The target is a CUB domain-containing protein from Daphnia pulex.

Target sequence: MCSNVTSAGTGVVQSPNFPADYGNGFRTCKVTIVVPAGKKIRLEFTTFNLETRKGFIKVNDRNSTYLSGVTGNTFPAVVTTTSNTVLLQFTSASSTKSNSVTYNWQATYTAV

Starting nanobody, numbered sequentially along the chain: QVQLQESGGGLVQAGGSLRLSCAVSGSLSSFYRLDWYRQAPGKQRELVASLINGIVMGYADSVKGRFTITRDNAKNTVYLQMNSLKPEDTAVYYCHADDFARSFADGESEYWGQGTQVTVSS

Predicted structure:
């Protein structure tokens, strides 16, 4: 999960240990989403709970940055890419967190 | 064209300190991510310390409590303060940046310096 390449025309990408808290360790996960040539990627978050300014997601391809370091728990807009490949980068900081709050995220993608 | 240049490496006795500098062409505020990596002989390059949006994200477990990443926006320079150095810290240290632009180019969304050698003798 943490760093990988997808190859299906639809799927799910998610935080480590999903649906559990992604943990308080420092880490970077890079997910390359690949769909069939000639198609574009529609990426939609269905769960989005990042520790504010201690968890970040960047989503970009060669042409555009679609999400430029989103954080917190406000759902990002649906991303539709201009190519068949996109990089999602999730980074979490070392932190001490409350046991009463779960930080996690999940997104679905489809070829369009 | 972004350019990164490291300096401050050298030979140091165990227990000593070094401060690495990375001069960055352009403004530091143009970068989403600024990092230090290191690569010891025969090992894979590892992430040592990271800043995202100017916030310290963390340190590799092996250097936590001993190394500190900082930046000076006026000098467009990123620093790595390395204290209590151990022989296992011997490596080439690389400055790394990921800007807000579409830098997924060439399979790399990242810019690398040439590296600076740090050698810690016992």
């Amino acid at each position: 999960m943490c760093s990988n390449v997808t190859s299906a025309g639809t799927g799910v990408v998610q935080s480590p240990n999903f649906p559990a808290d992604y943990g308080n360790g420092f880490r970077t996960c890079k997910v390359t989403i690949v769909v069939p040539a000639g198609k574009k990627i529609r990426l939609e978050f269905t769960t989005f709970n990042l520790e504010t300014r201690k968890g970040f997601i960047k989503v970009n391809d060669r042409n555009s940055t679609y999400l430029s370091g989103v954080t917190g728990n406000t759902f990002p807009a649906v991303v539709t890419t201009t190519s068949n490949t996109v990089l999602l980068q999730f980074t979490s900081a070392s932190s001490t967190k409350s046991n009463s709050v779960t930080y996690n995220w999940q997104a679905t993608y489809t070829a369009v | 064209q972004v350019q990164l240049q490291e300096s401050g490496g050298g030979l140091v006795q165990a227990g000593g300190s070094l401060r690495l500098s990375c001069a960055v062409s352009g403004s530091l505020s143009s970068f989403y991510r600024l990092d230090w990596y290191r690569q010891a002989p025969g090992k894979q390059r590892e992430l040592v310390a990271s800043l995202i949006n100017g916030i310290v994200m963390g340190y590799a477990d092996s250097v936590k409590g001993r190394f500190t990443i900082t930046r000076d926006n006026a000098k467009n320079t990123v620093y790595l303060q390395m204290n209590s150095l151990k022989p296992e810290d011997t490596a080439v240290y690389y400055c790394h940046a990921d800007d807000f632009a579409r830098s997924f180019a060439d399979g790399e969304s990242e810019y690398w310096g040439q590296g600076t050698q740090v050698t810690v003798s016992s």

All structures here are computed, as is every verdict on whether a change strengthens, weakens or maintains binding; none is measured.

## Candidate 1: Tyr32, Gly58 and Phe100

Placing asparagine, leucine and leucine at the binder's Tyr32, Gly58 and Phe100, respectively, is predicted to destabilize the complex severely. In the starting design, Tyr32 of CDR1 rests against target Lys58 and Gly69, Gly58 of CDR2 grazes target Phe26 and Ser94, and Phe100 of CDR3 meets target Thr65 and Ser68. The candidate cannot be positioned reliably on the target, so no single substitution can be blamed. The starting sequence remains the working design.

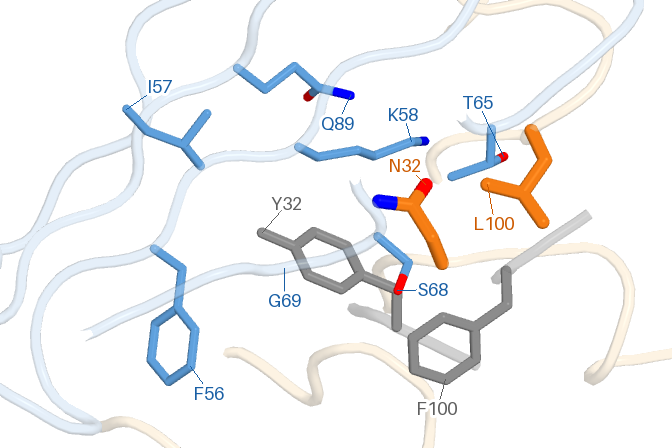
Asparagine replaces binder Tyr32 and leucine replaces Phe100, with old side chains gray, new ones orange and target residues, including Lys58, Thr65, Ser68 and Gly69, blue. Throughout, dashed lines are the polar contacts of just the one model drawn; the text goes by what most predictions agree on, which may be fewer bonds.

## Candidate 2: Arg33

Methionine in place of the binder's Arg33 is predicted to destabilize the complex. This CDR1 arginine hydrogen-bonds to Thr28, Gln89 and Thr91 on the target's strands, whereas methionine, lacking side-chain donors, simply leans on Thr91. Binder Phe31 gains target contacts, but neighboring Tyr32 loses its own, so the cost may include a shift of the loop. Arginine stays.

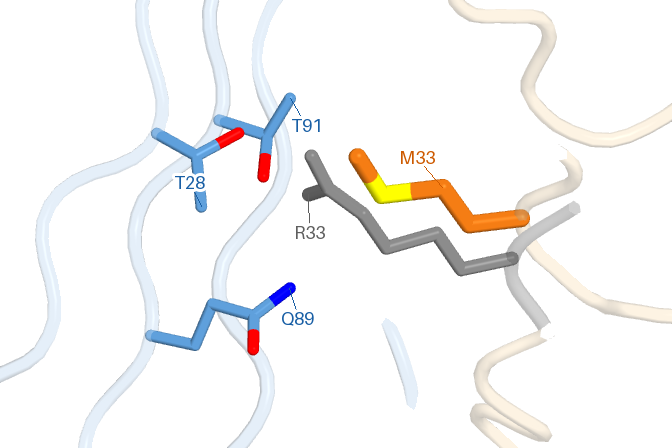
Methionine in place of binder Arg33, with target Thr28, Gln89 and Thr91.

## Candidate 3: Asn53

Leucine in place of the binder's Asn53 is predicted to stabilize the complex. The CDR2 asparagine only brushes target Phe56 and Gly69, while leucine settles against the Phe56 ring. A nonpolar side chain probably covers this aromatic surface better than an amide does. Although binder Arg102 loses contact with target Arg62, Leu53 enters the working design.

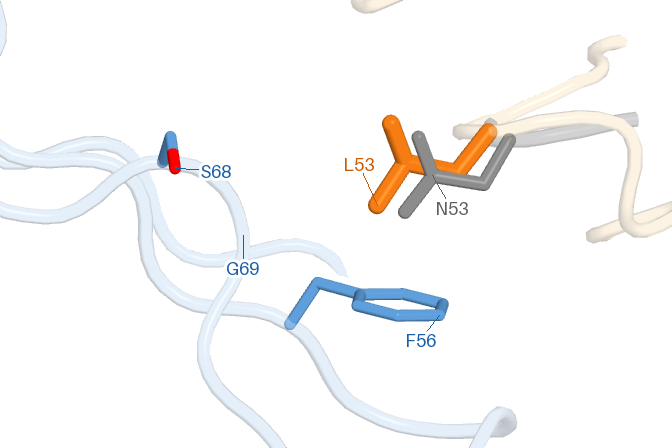
Leucine in place of binder Asn53, with target Phe56, Ser68 and Gly69.

## Candidate 4: Arg33, Phe104 and Ala105

A binder with histidine in place of Arg33, tyrosine in place of Phe104 and leucine in place of Ala105 is predicted to form a less stable complex. Histidine gives up the hydrogen bonds to target Thr28 and Thr91, and binder Asp98 loses its bond to target Gln89. In CDR3, Tyr104 retains target Leu87 but leaves Asp61, while Leu105 reaches target Arg62. The lost bonds may outweigh the new packing, but the effects cannot be separated. None of the substitutions is kept.

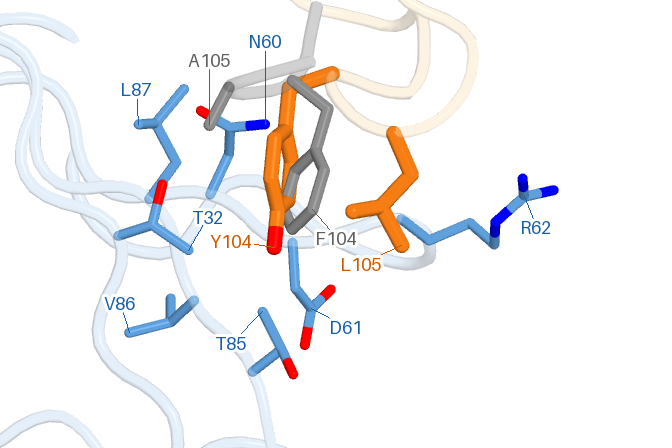
Tyrosine in place of binder Phe104 and leucine in place of Ala105, with target Asp61, Arg62 and Leu87.

## Candidate 5: Leu53, Asp99 and Glu110

Proline in place of the binder's Leu53, glutamate in place of Asp99 and leucine in place of Glu110 are together predicted to destabilize the complex greatly. Proline abandons target Phe56, uncharged Leu110 cannot keep the CDR3 salt bridge to target Lys30, and binder Arg33 loses its bond to target Thr91. Glu99 preserves the backbone hydrogen bond to target Lys58. Any of the losses could contribute, and the working design is unchanged.

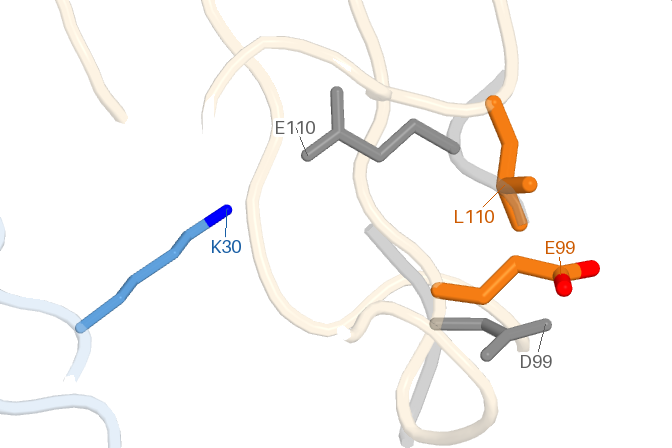
Glutamate in place of binder Asp99 and leucine in place of Glu110, with target Lys30.

## Candidate 6: Gly58

A large destabilization of the complex is predicted for serine in place of the binder's Gly58. Serine turns a glancing contact with target Phe26 into a closer one, and binder Phe104 picks up target Thr32, so the contacts do not explain the penalty. CDR2 may need glycine's small size or backbone freedom here, which would also fit candidate 1. Glycine is retained.

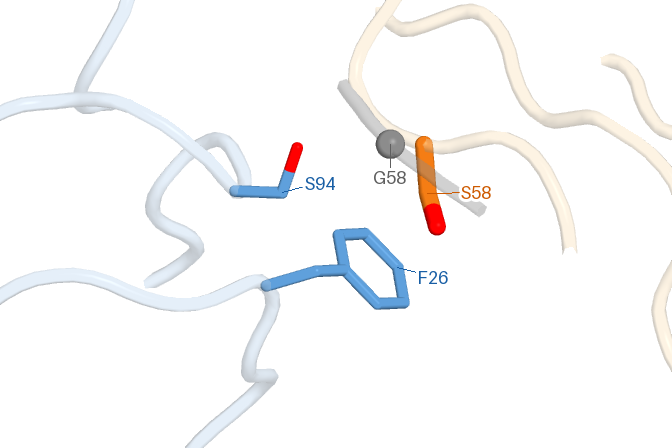
Serine in place of binder Gly58, with target Phe26 and Ser94.

## Candidate 7: Arg33

With serine in place of the binder's Arg33, the predicted stability of the complex is essentially unchanged. The short side chain gives up the hydrogen bonds to target Thr28 and Thr91, while the backbone of binder Ala101 gains one to target Thr65. That gain may compensate; in any case, arginine's bonds appear not to be indispensable. The working design keeps Arg33.

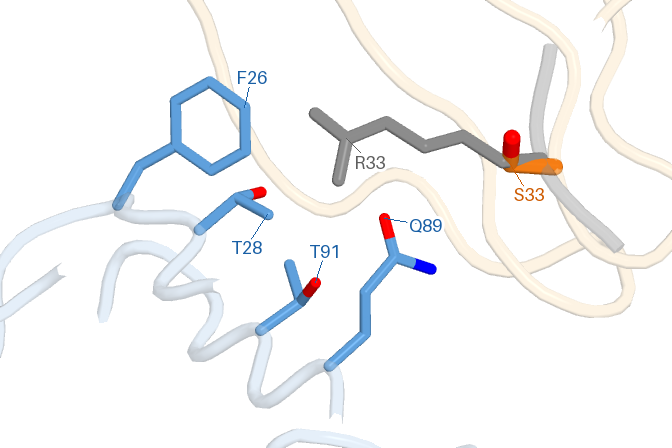
Serine in place of binder Arg33, with target Phe26, Thr28, Gln89 and Thr91.

## Candidate 8: Phe100

On its own, leucine in place of the binder's Phe100 is predicted to stabilize the complex. Phenylalanine lies against target Ser68 and bonds through its backbone to target Thr65; leucine makes only light contact with these residues and target Lys58. The contacts do not account for the gain, though a smaller side chain may fit this polar surface more easily. Leu100 is carried forward, showing how the combination in candidate 1 can conceal a useful substitution.

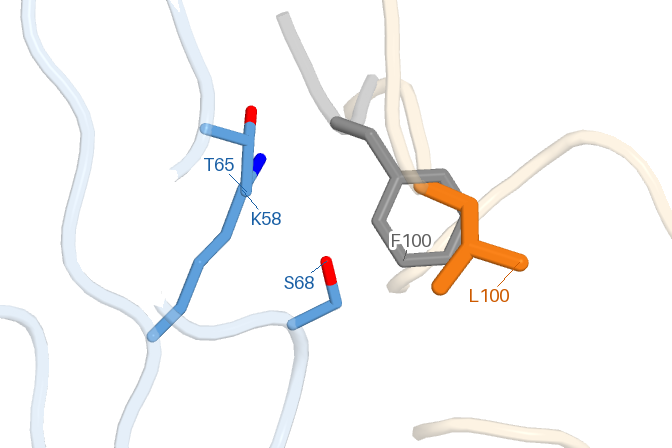
Leucine in place of binder Phe100, with target Lys58, Thr65 and Ser68.

## Candidate 9: Asp99

Isoleucine in place of the binder's Asp99 is predicted to leave the complex about as stable as before. Aspartate and isoleucine, like glutamate earlier, bond to target Lys58 through the backbone, which probably explains why charge matters little here. New contacts from binder Arg102 to target Thr65 and from binder Phe104 to target Ser64 bring no clear benefit. Asp99 stays in the working design.

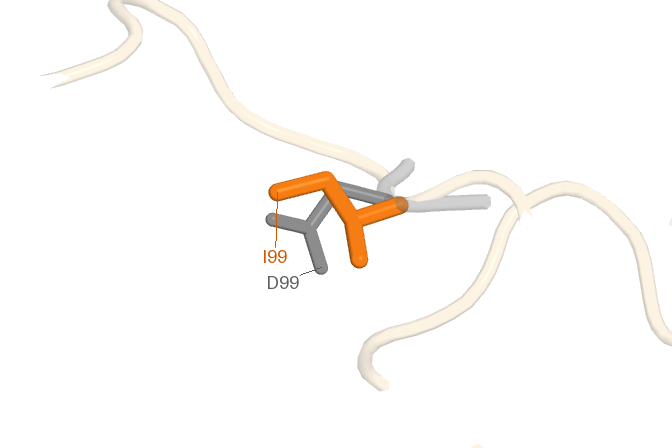
Isoleucine in place of binder Asp99, with no target residue near enough to be drawn.

## Candidate 10: Met57

The complex is predicted to lose stability with leucine in place of the binder's Met57. This CDR2 methionine spans target Phe26, Lys54, Phe56, Thr91, Ser92 and Ala93, and pairs backbone to backbone with target Ser94. Leucine loses Thr91, Ser92 and the Ser94 pairing, bonding instead to Lys54, while binder Leu53 and Ile55 come away from target Phe56. Methionine's longer, unbranched chain seems to follow this surface better, and it is retained.

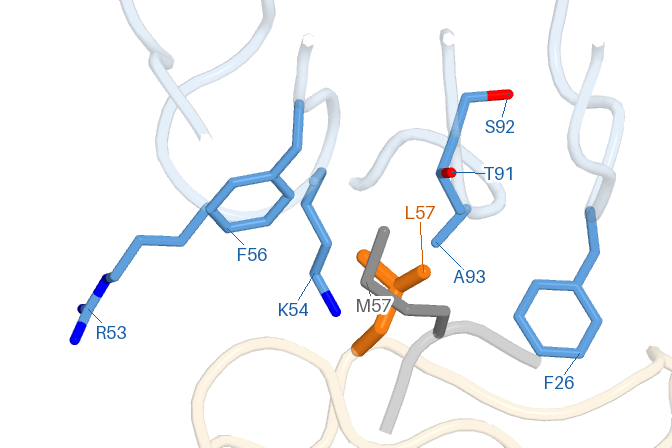
Leucine in place of binder Met57, with target Phe26, Lys54, Phe56, Thr91, Ser92 and Ala93.

## Candidate 11: Phe104

Aspartate in place of the binder's Phe104 has no appreciable predicted effect on the stability of the complex. In the working design the ring merely skims target Arg62, and aspartate finds no lasting partner despite that nearby positive charge. This part of CDR3 appears to contribute little, and the substitution is not adopted.

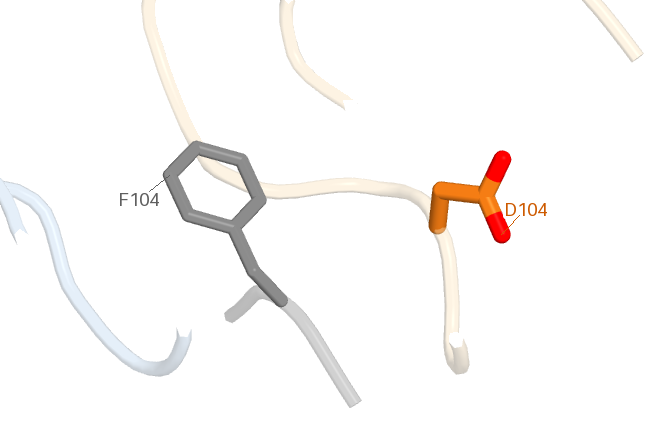
Aspartate in place of binder Phe104, with the old binder overlaid on the new pose and no target residue near enough to be drawn.

## Candidate 12: Ser50

Tyrosine in place of the binder's Ser50 is predicted to destabilize the complex sharply. Like the CDR2 serine, it touches target Phe26, and it adds contact with target Thr91 and a hydrogen bond to the target's Ser92 backbone. However, binder Arg33 loses its bonds to target Gln89 and Thr91, and binder Met57 parts from Phe26. The ring probably crowds these neighbors, and serine stays.

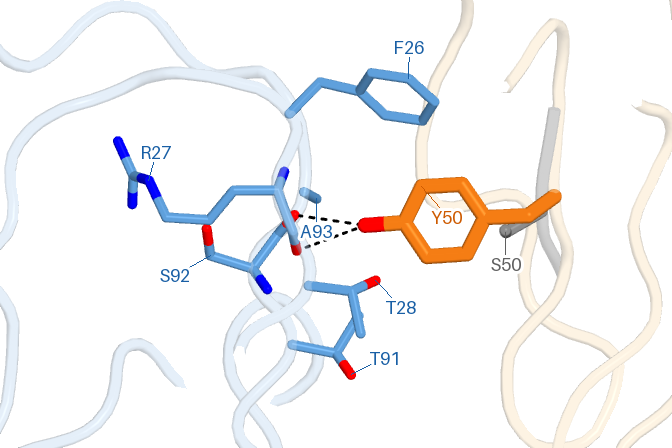
Tyrosine in place of binder Ser50, with target Phe26, Thr91 and Ser92.

## Candidate 13: Arg33

For threonine in place of the binder's Arg33, the prediction is a strongly destabilized complex. The hydrogen bonds to target Thr28, Gln89 and Thr91 disappear, while the backbone of binder Leu100 gains one to target Thr65. Serine also loses contact here yet is tolerated, so lost bonds are not a full explanation. Threonine's branching or the since-changed residue 100 may matter. Arginine is kept.

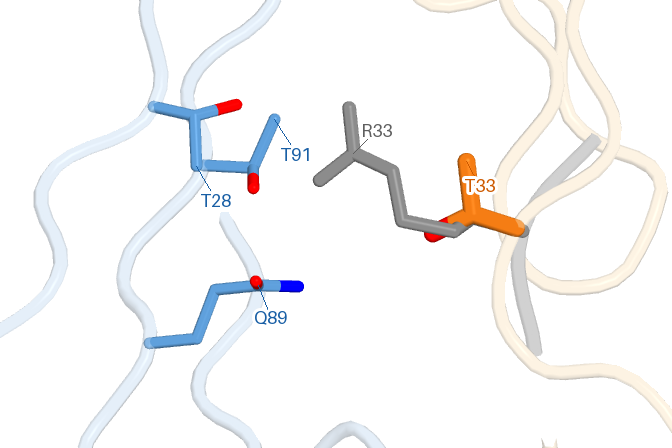
Threonine in place of binder Arg33, with target Thr28, Gln89 and Thr91.

## Candidate 14: Tyr32, Asp98 and Ser103

Combining phenylalanine in place of the binder's Tyr32, threonine in place of Asp98 and asparagine in place of Ser103 is predicted to destabilize the complex greatly. Phe32 keeps target Lys58 but loses Gly69. In CDR3, Asn103 forms new hydrogen bonds to target Asn60, Thr65 and the Asp61 backbone. Yet the salt bridge from binder Asp98 to target Lys58 vanishes, as does that from binder Glu110 to target Lys30. Lost charge pairing is a plausible cause, though it is not isolated. The candidate is set aside.

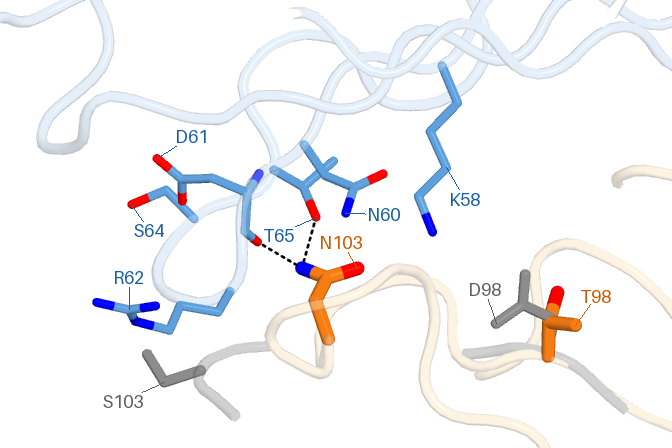
Asparagine in place of binder Ser103 and threonine in place of Asp98, with the old binder overlaid on the new pose, near target Lys58, Asn60, Asp61 and Thr65.

## Candidate 15: Ser50

Asparagine in place of the binder's Ser50 brings a large predicted loss of complex stability. Contact with target Phe26 persists, but binder Arg33 loses its bonds to target Thr28 and Thr91 and ends up near the like charge of target Lys30. As with tyrosine, a larger residue at position 50 seems to displace the arginine. The working design keeps serine.

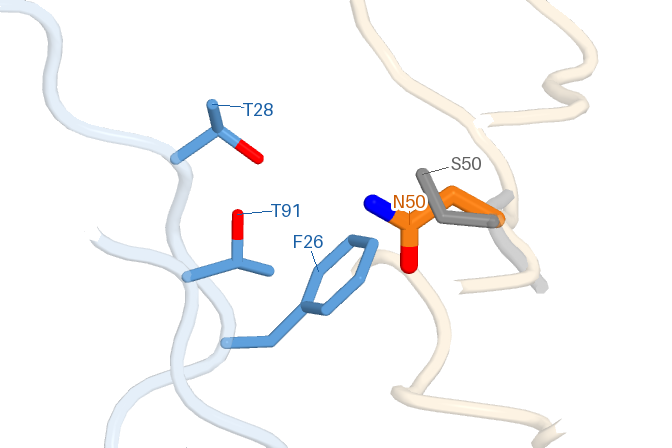
Asparagine in place of binder Ser50, with target Phe26, Thr28 and Thr91.

## Candidate 16: Phe31, Asp99 and Ser109

Isoleucine in place of both Phe31 and Asp99 of the binder, together with tyrosine in place of Ser109, is predicted to stabilize the complex. Position 31 has no persistent target contact before or after, Ile99 keeps the backbone bond to target Lys58, and binder Ile55 leaves target Phe56. Where Ser109 of CDR3 had no lasting partner, tyrosine lies against target Asn60 and Arg62 and hydrogen-bonds to the target backbone at Asp61 and Ser64. Its ring and hydroxyl offer the likeliest explanation, especially as Ile99 alone is neutral, but tyrosine is never tested separately. All three substitutions are kept.

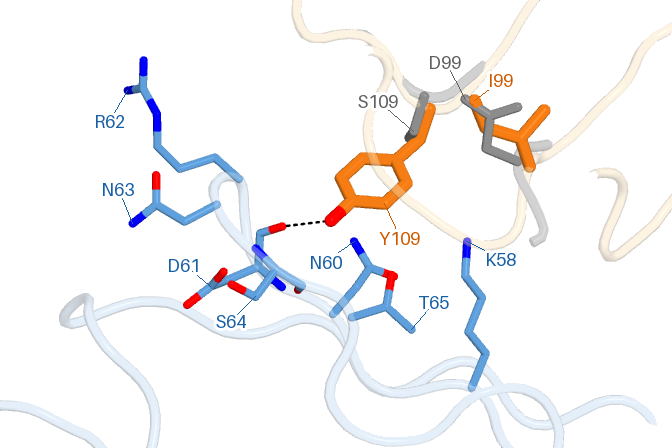
Tyrosine in place of binder Ser109 and isoleucine in place of Asp99, with target Lys58, Asn60, Asp61, Arg62 and Ser64.

## What the predictions favor

Candidate 16 is the best design overall. It carries Ile31, Leu53, Ile99, Leu100 and Tyr109, and is confidently modelled in a complex predicted to be far more stable than the starting one.

Final sequence: QVQLQESGGGLVQAGGSLRLSCAVSGSLSSIYRLDWYRQAPGKQRELVASLILGIVMGYADSVKGRFTITRDNAKNTVYLQMNSLKPEDTAVYYCHADILARSFADGEYEYWGQGTQVTVSS

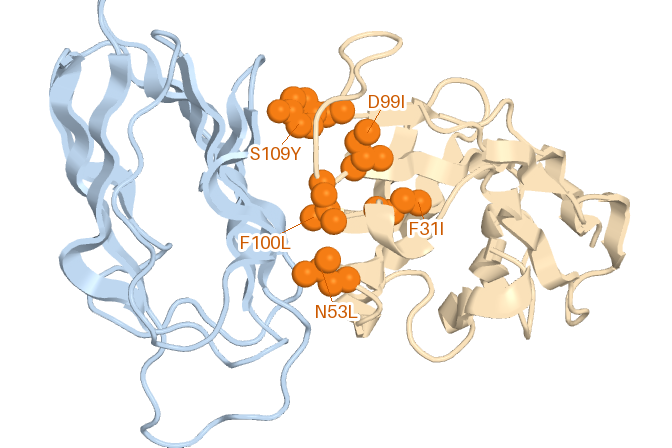
The whole final complex, with the target pale blue, the binder pale orange and side chains that differ from the start as orange spheres.

Around target Phe26 and Phe56, the predictions favor nonpolar cover from binder Leu47, Ile52, Leu53 and the flexible Met57, with small residues at binder positions 50 and 58.

The target's strands appear to suit polar partners: binder Arg33 for Thr28, Gln89 and Thr91, and binder Asp98 and Tyr32 for Lys58. Binder positions 99 and 100 bond through their backbones; 99 accepts aspartate or isoleucine, and 100 prefers leucine to phenylalanine. Tyrosine at binder position 109 seems suited to the target stretch from Asn60 to Ser64.

The predictions argue against enlarging the binder's Ser50 or Gly58, exchanging Met57 for leucine, or placing methionine or threonine at position 33, although serine is tolerated there. They also discourage combinations that trade established salt bridges or Phe56 packing for new contacts elsewhere.